The target is the bacterial large ribosomal subunit protein bL21.

Target sequence: MYAIIRDRGMQYRVEPGQVLTIDLISAEPGSQIELGEVLLVGDAEQVKVGSPLVEGAVVRAEVLGEQKGDKIVVFRYRNKTRYRRRTGHRQRYTKIRISEIVA

Starting binder sequence: SRIVREIYRRTVRAIERGGVDYGDALLVEGVAELVVMRYVKRERPELSKEEEERLIEENKRLMHELMEEARRNQ

Here is the predicted structure of the unmutated complex.
Amino acid sequence: MYAIIRDRGMQYRVEPGQVLTIDLISAEPGSQIELGEVLLVGDAEQVKVGSPLVEGAVVRAEVLGEQKGDKIVVFRYRNKTRYRRRTGHRQRYTKIRISEIVA
Amino acid sequence: SRIVREIYRRTVRAIERGGVDYGDALLVEGVAELVVMRYVKRERPELSKEEEERLIEENKRLMHELMEEARRNQ
Repeated sequence: MYAIIRDRGMQYRVEPGQVLTIDLISAEPGSQIELGEVLLVGDAEQVKVGSPLVEGAVVRAEVLGEQKGDKIVVFRYRNKTRYRRRTGHRQRYTKIRISEIVA
Repeated sequence: SRIVREIYRRTVRAIERGGVDYGDALLVEGVAELVVMRYVKRERPELSKEEEERLIEENKRLMHELMEEARRNQ
């Protein structure tokens, strides 16, 4: 069984036990979360296509912790002068483990 | 083949009934795969896993052609 979920504008194909990286959320490692925007879910027994969401479907996951992305350079300008400052930046993400797909 | 045509028709029906956008590759591919899996289990259980996987890949390829057509028609 797998599902396709939508979370804050991003889509993910997910299976139970899978580790997934999503945009940062405010949740502590070890906490449980629900991903409620299920667009598709099924297996060889059944296929449920959302219109756009599959009613009654939810994906449960455990928060594993924070993960940072690749380092990027950020340019900054200030006042009316062409001031440039190069600053390293790493986008922050949350790592989760899919525990259950309820369909 | 007759199997491929039937799977294709069911896939298109599922996409359209669900209101799935043909520009949404992940969803279109997901529907294509699950429709094949269900069809084989219910109606052609004698097919091997290898044959099922070939049907999945062929159905996905046909869906990609539809996705390209939809993109060109804007």

Every structure and outcome here is a computer prediction, and none has been measured at the bench.

## Position 24

What does asparagine in place of Asp24 do in the binder's loop? The modelled interaction gets much stronger, and this variant becomes the working design. Both side chains hydrogen-bond to the target's Gln11, so the contacts do not explain the gain. Perhaps a neutral amide, which can both donate and accept hydrogen bonds, suits this spot better than a negative charge.

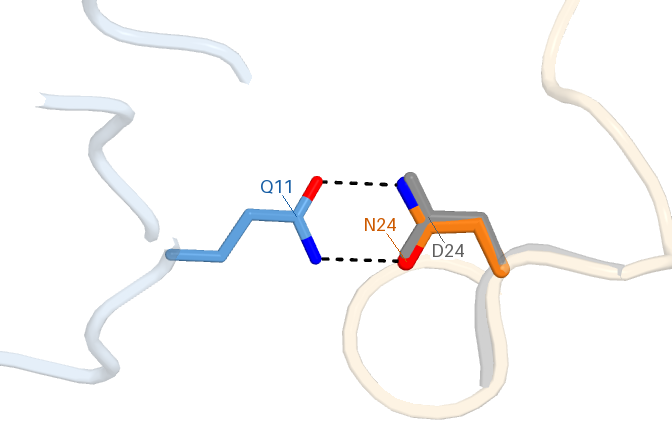
Asparagine (orange) in place of Asp24 (gray), with the target's Gln11 (blue). These views use one predicted model apiece and draw its polar contacts as dashes; some don't hold up in repeat predictions, and the text doesn't count them.

## Positions 18, 34, 37 and 38

Suppose the binder takes leucine in place of Gly18, alanine in place of Leu34, aspartate in place of Met37 and glutamine in place of Arg38: how does it fare? It is far inferior by the score, and the mutations are dropped. Leu18, in helix 1, gains packing on the target's Val49, Gly50 and Pro52. In helix 2, Gln38 still meets the target's Val47, but Ala34 gives up most of leucine's packing, and Asp37 only grazes the target's Asp43 and Ala44, possibly repelled by the former. The binder's Asn24 also loses its hydrogen bond. No single mutation can be blamed.

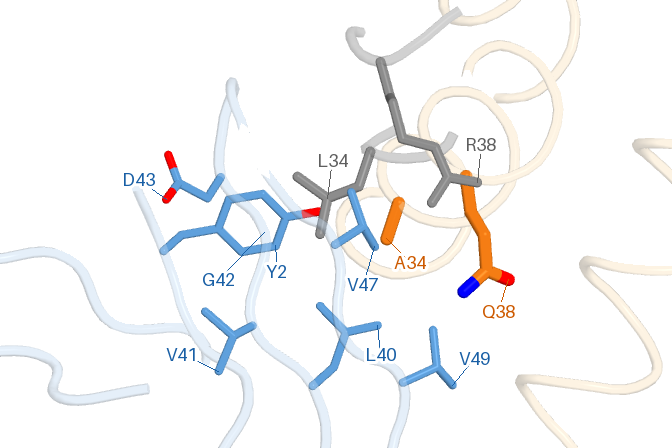
Alanine in place of Leu34 and glutamine in place of Arg38, with target residues including Tyr2, Leu40 and Val47.

## Position 9

How does the binder respond to asparagine in place of Arg9, in helix 1? The score is about level, so arginine stays. Neither side chain makes steady contact with the target, which probably explains the indifference.

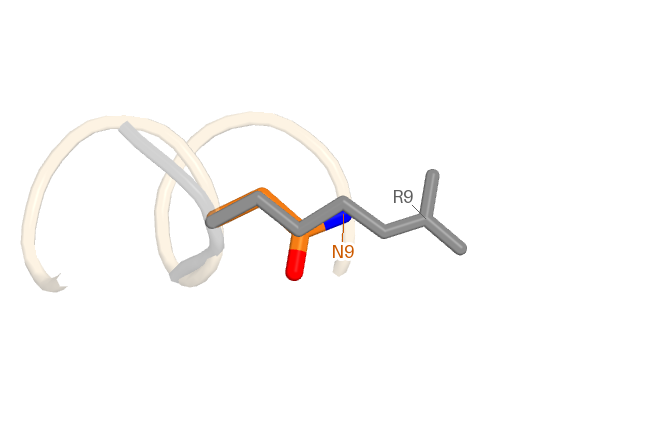
Asparagine in place of Arg9, with no target residue near enough to draw.

## Position 33

What about isoleucine in place of Glu33, in helix 2? The modelled interaction becomes much weaker, and glutamate is retained. Glu33 forms a salt bridge with the target's Arg13 and both packs against and hydrogen-bonds to its Tyr2. The variant cannot be placed reliably on the target, plausibly because a hydrocarbon side chain supplies neither polar interaction.

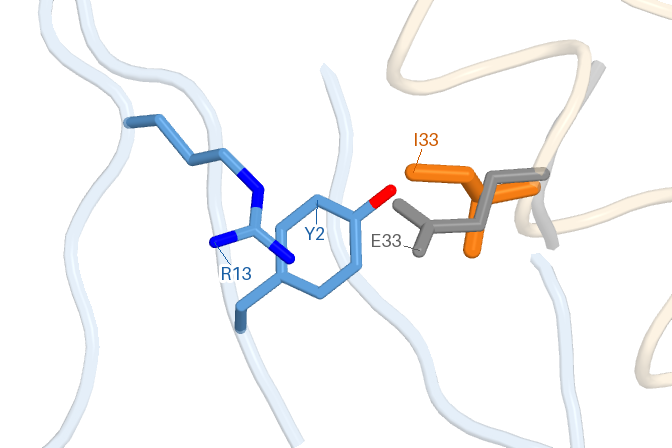
Isoleucine in place of Glu33 beside the target's Tyr2 and Arg13, with the variant laid onto the earlier design's pose.

## Position 41

Farther along helix 2, what follows from leucine in place of Lys41? This variant is far inferior by the score and is set aside. Leucine packs on the target's Ala44 and Glu45, as lysine does, but cannot form the salt bridge with Glu45. The binder's Val31 also loses touch with the target's Leu40. A purely nonpolar side chain may sit poorly beside this acidic loop.

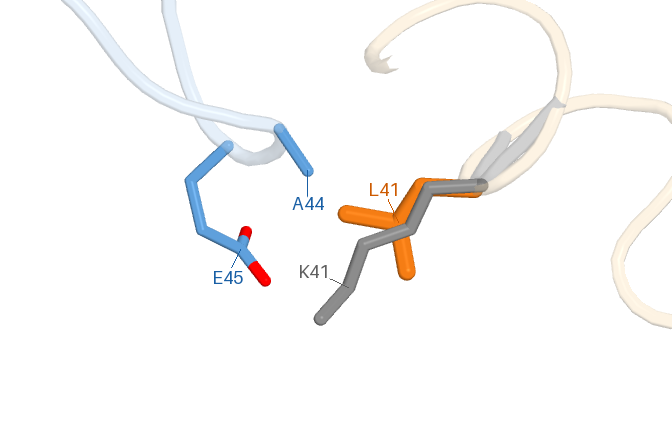
Leucine in place of Lys41, with the target's Ala44 and Glu45.

## Positions 18, 34, 38 and 70

Now take histidine in place of Gly18, alanine in place of Leu34, methionine in place of Arg38 and arginine in place of Ala70: what is their joint effect? The modelled interaction gets stronger, and all four enter the working design.

His18 packs on the target's Val49, which glycine only brushed. Ala34 has fewer packing partners than leucine, but keeps the target's Val47 and makes a backbone hydrogen bond to its Tyr2. The flexible Met38 lies along the target's Ala44, Glu45 and Gln46, whereas arginine met Val47. Position 70, in helix 3, has no steady contact before or after.

Elsewhere, the binder's Val20 and Met37 gain packing on the target's Val49 and Tyr2 respectively, while its Val31 loses contacts and its Glu33 loses the hydrogen bond to Tyr2. The credit belongs to the set, though Ala34 evidently does not doom a design.

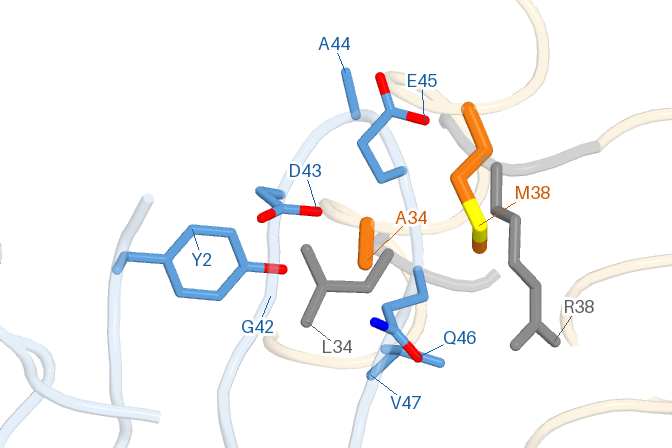
Alanine in place of Leu34 and methionine in place of Arg38, with the target's Tyr2 and Gly42 through Val47.

## Position 26

Does isoleucine in place of Leu26, early in helix 2, make a difference? Hardly any by the score, and leucine remains. Both isomers pack on the target's Ile4, Gln11 and Tyr12. The binder's Asn24 loses its hydrogen bond and its Leu27 slips off the target's Leu39, without evident cost.

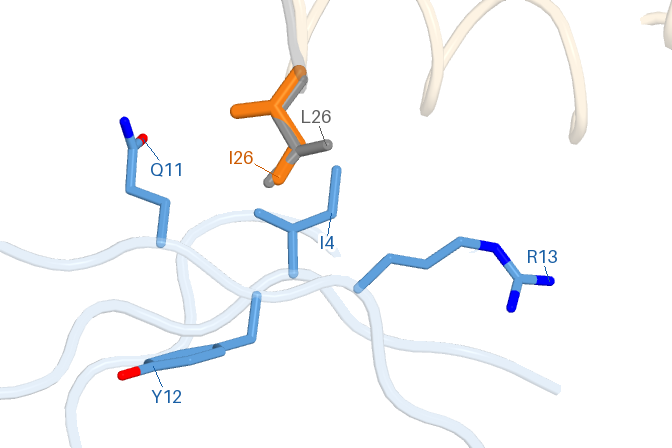
Isoleucine in place of Leu26, with the target's Ile4, Gln11, Tyr12 and Arg13.

## Position 26 again

And tyrosine in place of Leu26? The modelled interaction is essentially unchanged, so the working design stands. Tyrosine still packs on the target's Gln11 and Tyr12, trading contact with Ile4 for a hydrogen bond to the Gln11 backbone. This site appears to accept several bulky shapes.

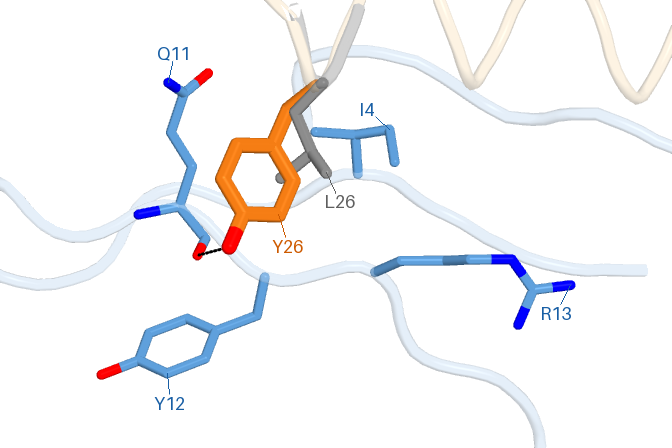
Tyrosine in place of Leu26, with the target's Ile4, Gln11, Tyr12 and Arg13.

## Positions 18, 24, 33 and 42

What comes of asparagine in place of His18, threonine in place of Asn24, glutamine in place of Glu33 and alanine in place of Arg42? The modelled interaction weakens sharply, and none is kept. Asn18 still packs on the target's Val49, but Thr24 loses the hydrogen bond to its Gln11, and Ala42 the one to its Glu45 backbone. Gln33, shaped like glutamate but uncharged, makes no salt bridge and only skims the target's Tyr2 and Arg13. That fits a need for negative charge here, although the losses cannot be separated.

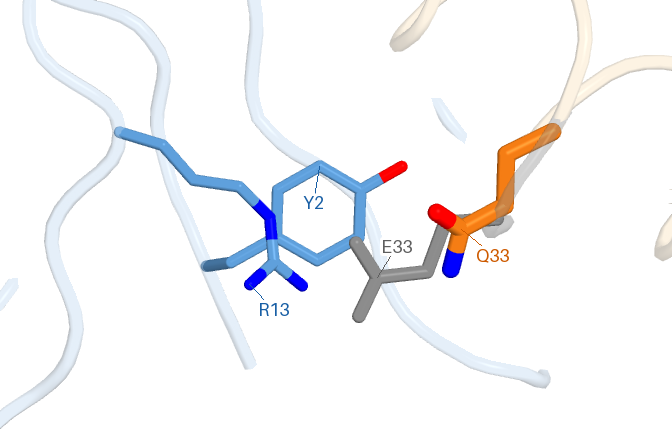
Glutamine in place of Glu33, with the target's Tyr2 and Arg13.

## Position 41 again

How does tyrosine in place of Lys41 compare? It is about equal by the score, and lysine stays. Tyrosine packs on the target's Ala44 but makes no salt bridge with Glu45, and the binder's Val20 loses its contact. So the missing bridge alone is unlikely to explain leucine's result. Tyrosine's polar tip may help, but the working design has also changed in between.

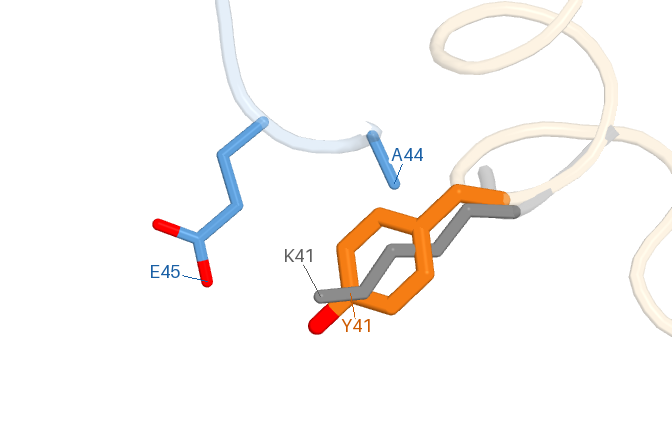
Tyrosine in place of Lys41, with the target's Ala44 and Glu45.

## Position 16

What happens when lysine in place of Glu16 reverses a charge on helix 1? The modelled interaction holds steady, and the mutation is not adopted. Neither residue has a lasting contact with the target, so the charge probably matters little here.

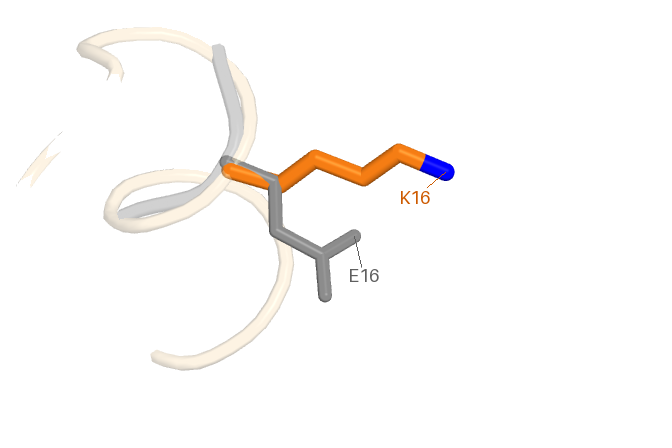
Lysine in place of Glu16, with no target residue near enough to draw.

## Position 42

Does lysine in place of Arg42, in helix 2, change anything? The score barely moves, and arginine is kept. Lysine preserves the positive charge but loses the hydrogen bond to the backbone of the target's Glu45, suggesting that this bond is dispensable.

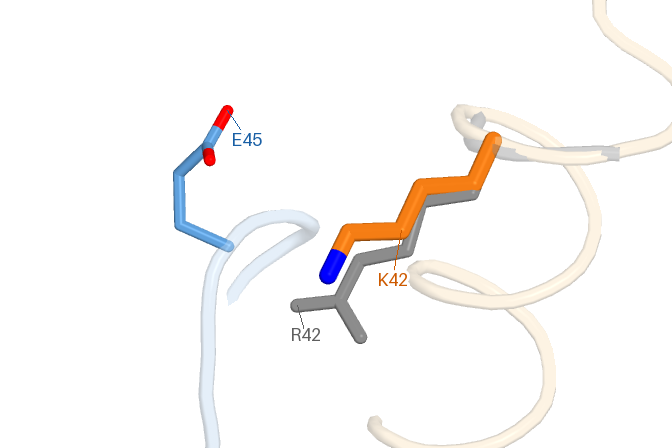
Lysine in place of Arg42, with the target's Glu45.

## Position 34

What does isoleucine in place of Ala34 do to the binder? The variant is far inferior by the score, so alanine stays. Isoleucine packs more widely, on the target's Tyr2, Leu40, Gly42 and Val47, but the backbone hydrogen bond to Tyr2 disappears, and the binder's Val20, Met37 and Met38 each lose a contact. Since leucine served here earlier, the trouble may be branching close to the backbone, which is awkward in a helix and could displace neighbours. More packing at one residue need not improve the whole interface.

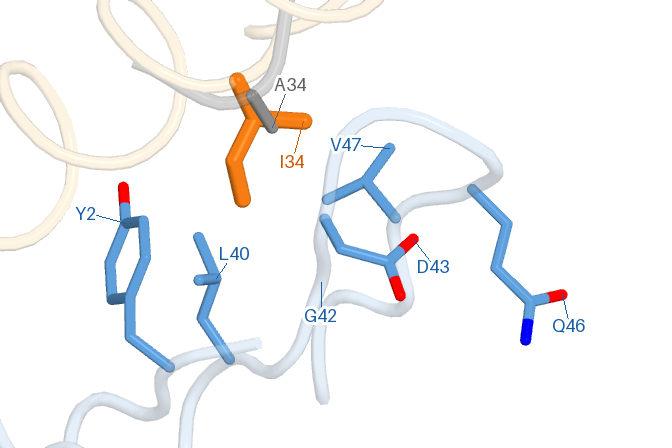
Isoleucine in place of Ala34, with target residues including Tyr2, Leu40, Gly42 and Val47.

## Positions 33, 37, 38 and 42

Where does helix 2 stand with tyrosine in place of Glu33, asparagine in place of Met37, glutamine in place of Met38 and asparagine in place of Arg42? The modelled interaction is much weaker, and the set is discarded. No dependable binding arrangement emerges, so the new contacts are unknown. The variant removes the partner of the target's Arg13 and both methionines that cover its Ala44 region. Losing Glu33 is a plausible cause, but is not isolated here.

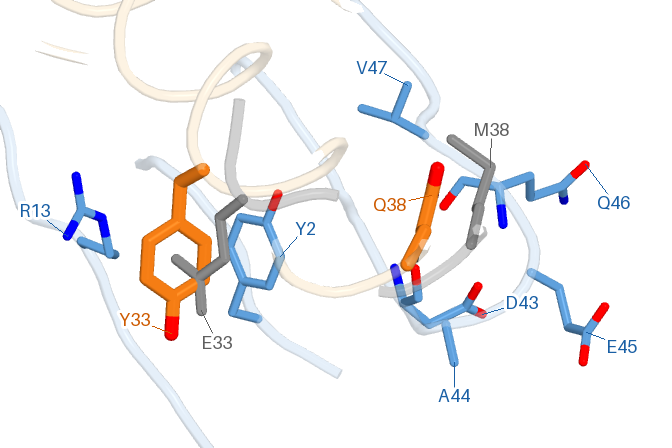
Glutamine in place of Met38 and tyrosine in place of Glu33, with the target's Tyr2, Arg13 and Asp43 through Val47.

## Position 30

What is the effect of tyrosine in place of Gly30, in helix 2? By the score it is greatly inferior, and glycine remains. Gly30 makes a backbone hydrogen bond to the target's Tyr2, whereas the variant finds no convincing placement. Glycine probably lets the helix approach so closely that an aromatic ring has no room.

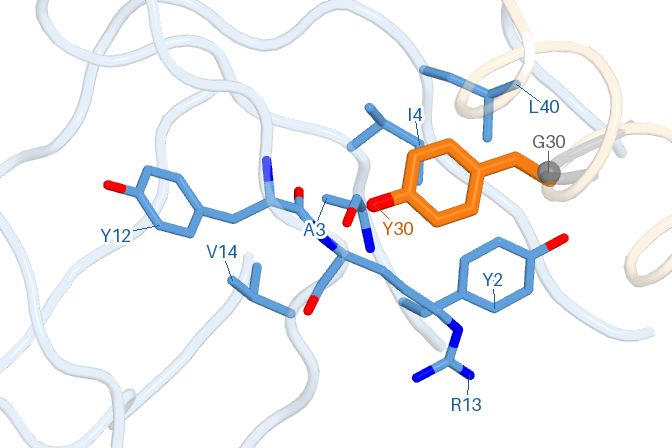
Tyrosine in place of Gly30 among target residues including Tyr2, Ile4 and Arg13, with the variant laid onto the earlier design's pose.

## Position 37

How does the binder fare with alanine in place of Met37? The modelled interaction is much the same, and the working design keeps methionine. Alanine retains packing on the target's Ala44 while giving up Tyr2 and Asp43, so those two contacts seem to contribute little.

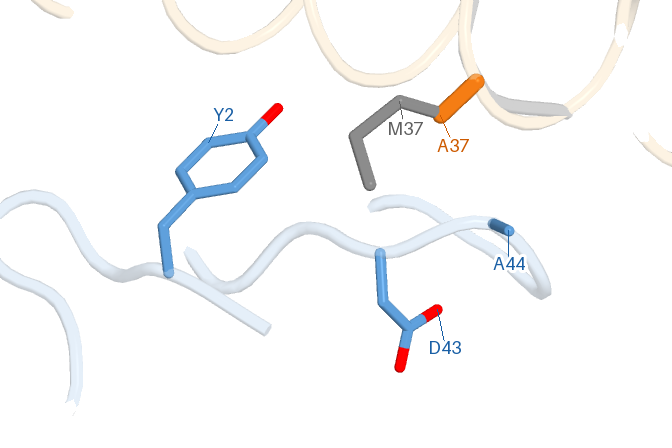
Alanine in place of Met37, with the target's Tyr2, Asp43 and Ala44.

## Positions 18, 37, 38 and 60

What results from phenylalanine in place of His18, glutamine in place of Met37, arginine in place of Met38 and isoleucine in place of Lys60? The variant is inferior by the score and is not carried forward. Phe18 adds packing on the target's Val47, and Gln37 trades the target's Tyr2 for a hydrogen bond to its Ala44 backbone. Arg38, however, only grazes the target's Ala44 and Glu45, and the binder's Arg42 loses its hydrogen bond. Position 60, in helix 3, makes no steady contact either way. Lost methionine packing may be responsible, but the mutations are not tested singly.

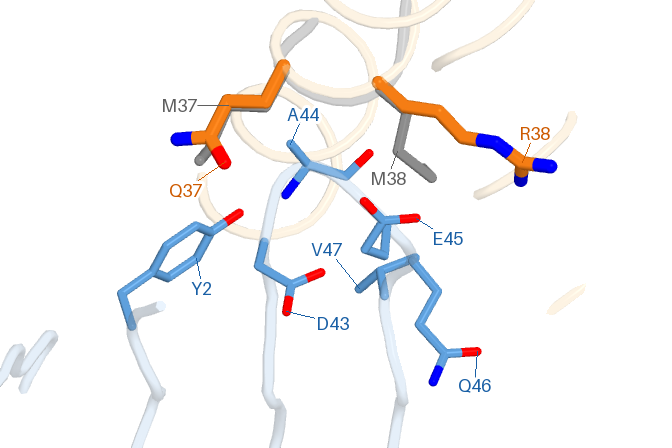
Glutamine in place of Met37 and arginine in place of Met38, with the target's Tyr2 and Asp43 through Val47.

## What the target wants

The best design overall carries His18, Asn24, Ala34, Met38 and Arg70. It is far superior to the start by the score, and its interface is predicted with confidence.

Final binder sequence: SRIVREIYRRTVRAIERHGVDYGNALLVEGVAEAVVMMYVKRERPELSKEEEERLIEENKRLMHELMEERRRNQ

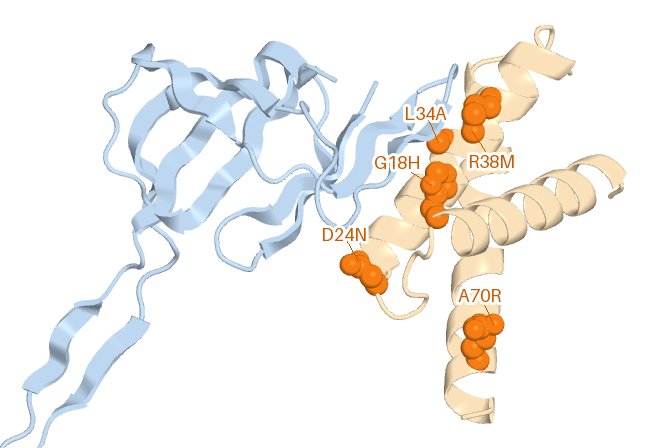
The final complex, with the target pale blue, the binder pale orange and the side chains that differ from the start as orange spheres.

The predictions favor a binder whose second helix lies close against the target's Tyr2, with glycine at position 30, alanine rather than isoleucine at 34, and glutamate at 33 to pair with the target's Arg13. In the preceding loop, they favor asparagine over aspartate at 24, facing the target's Gln11.

Packing surrounds these positions. The binder's position 26 accepts leucine, isoleucine or tyrosine against the target's Gln11 and Tyr12, and its Leu27 covers the target's Ile4, Leu39 and Leu40. The binder's His18 on the target's Val49 and its Met38 along the Ala44 loop are favored as part of a set. Lysine or tyrosine serves at binder position 41, while 37 and 42 allow some latitude, and 9 and 16 appear indifferent.

The changes predicted to weaken binding, and so to be avoided, are a bulky ring at binder position 30, loss of the acid at 33, isoleucine at 34 and, at least in the earlier design, leucine at 41.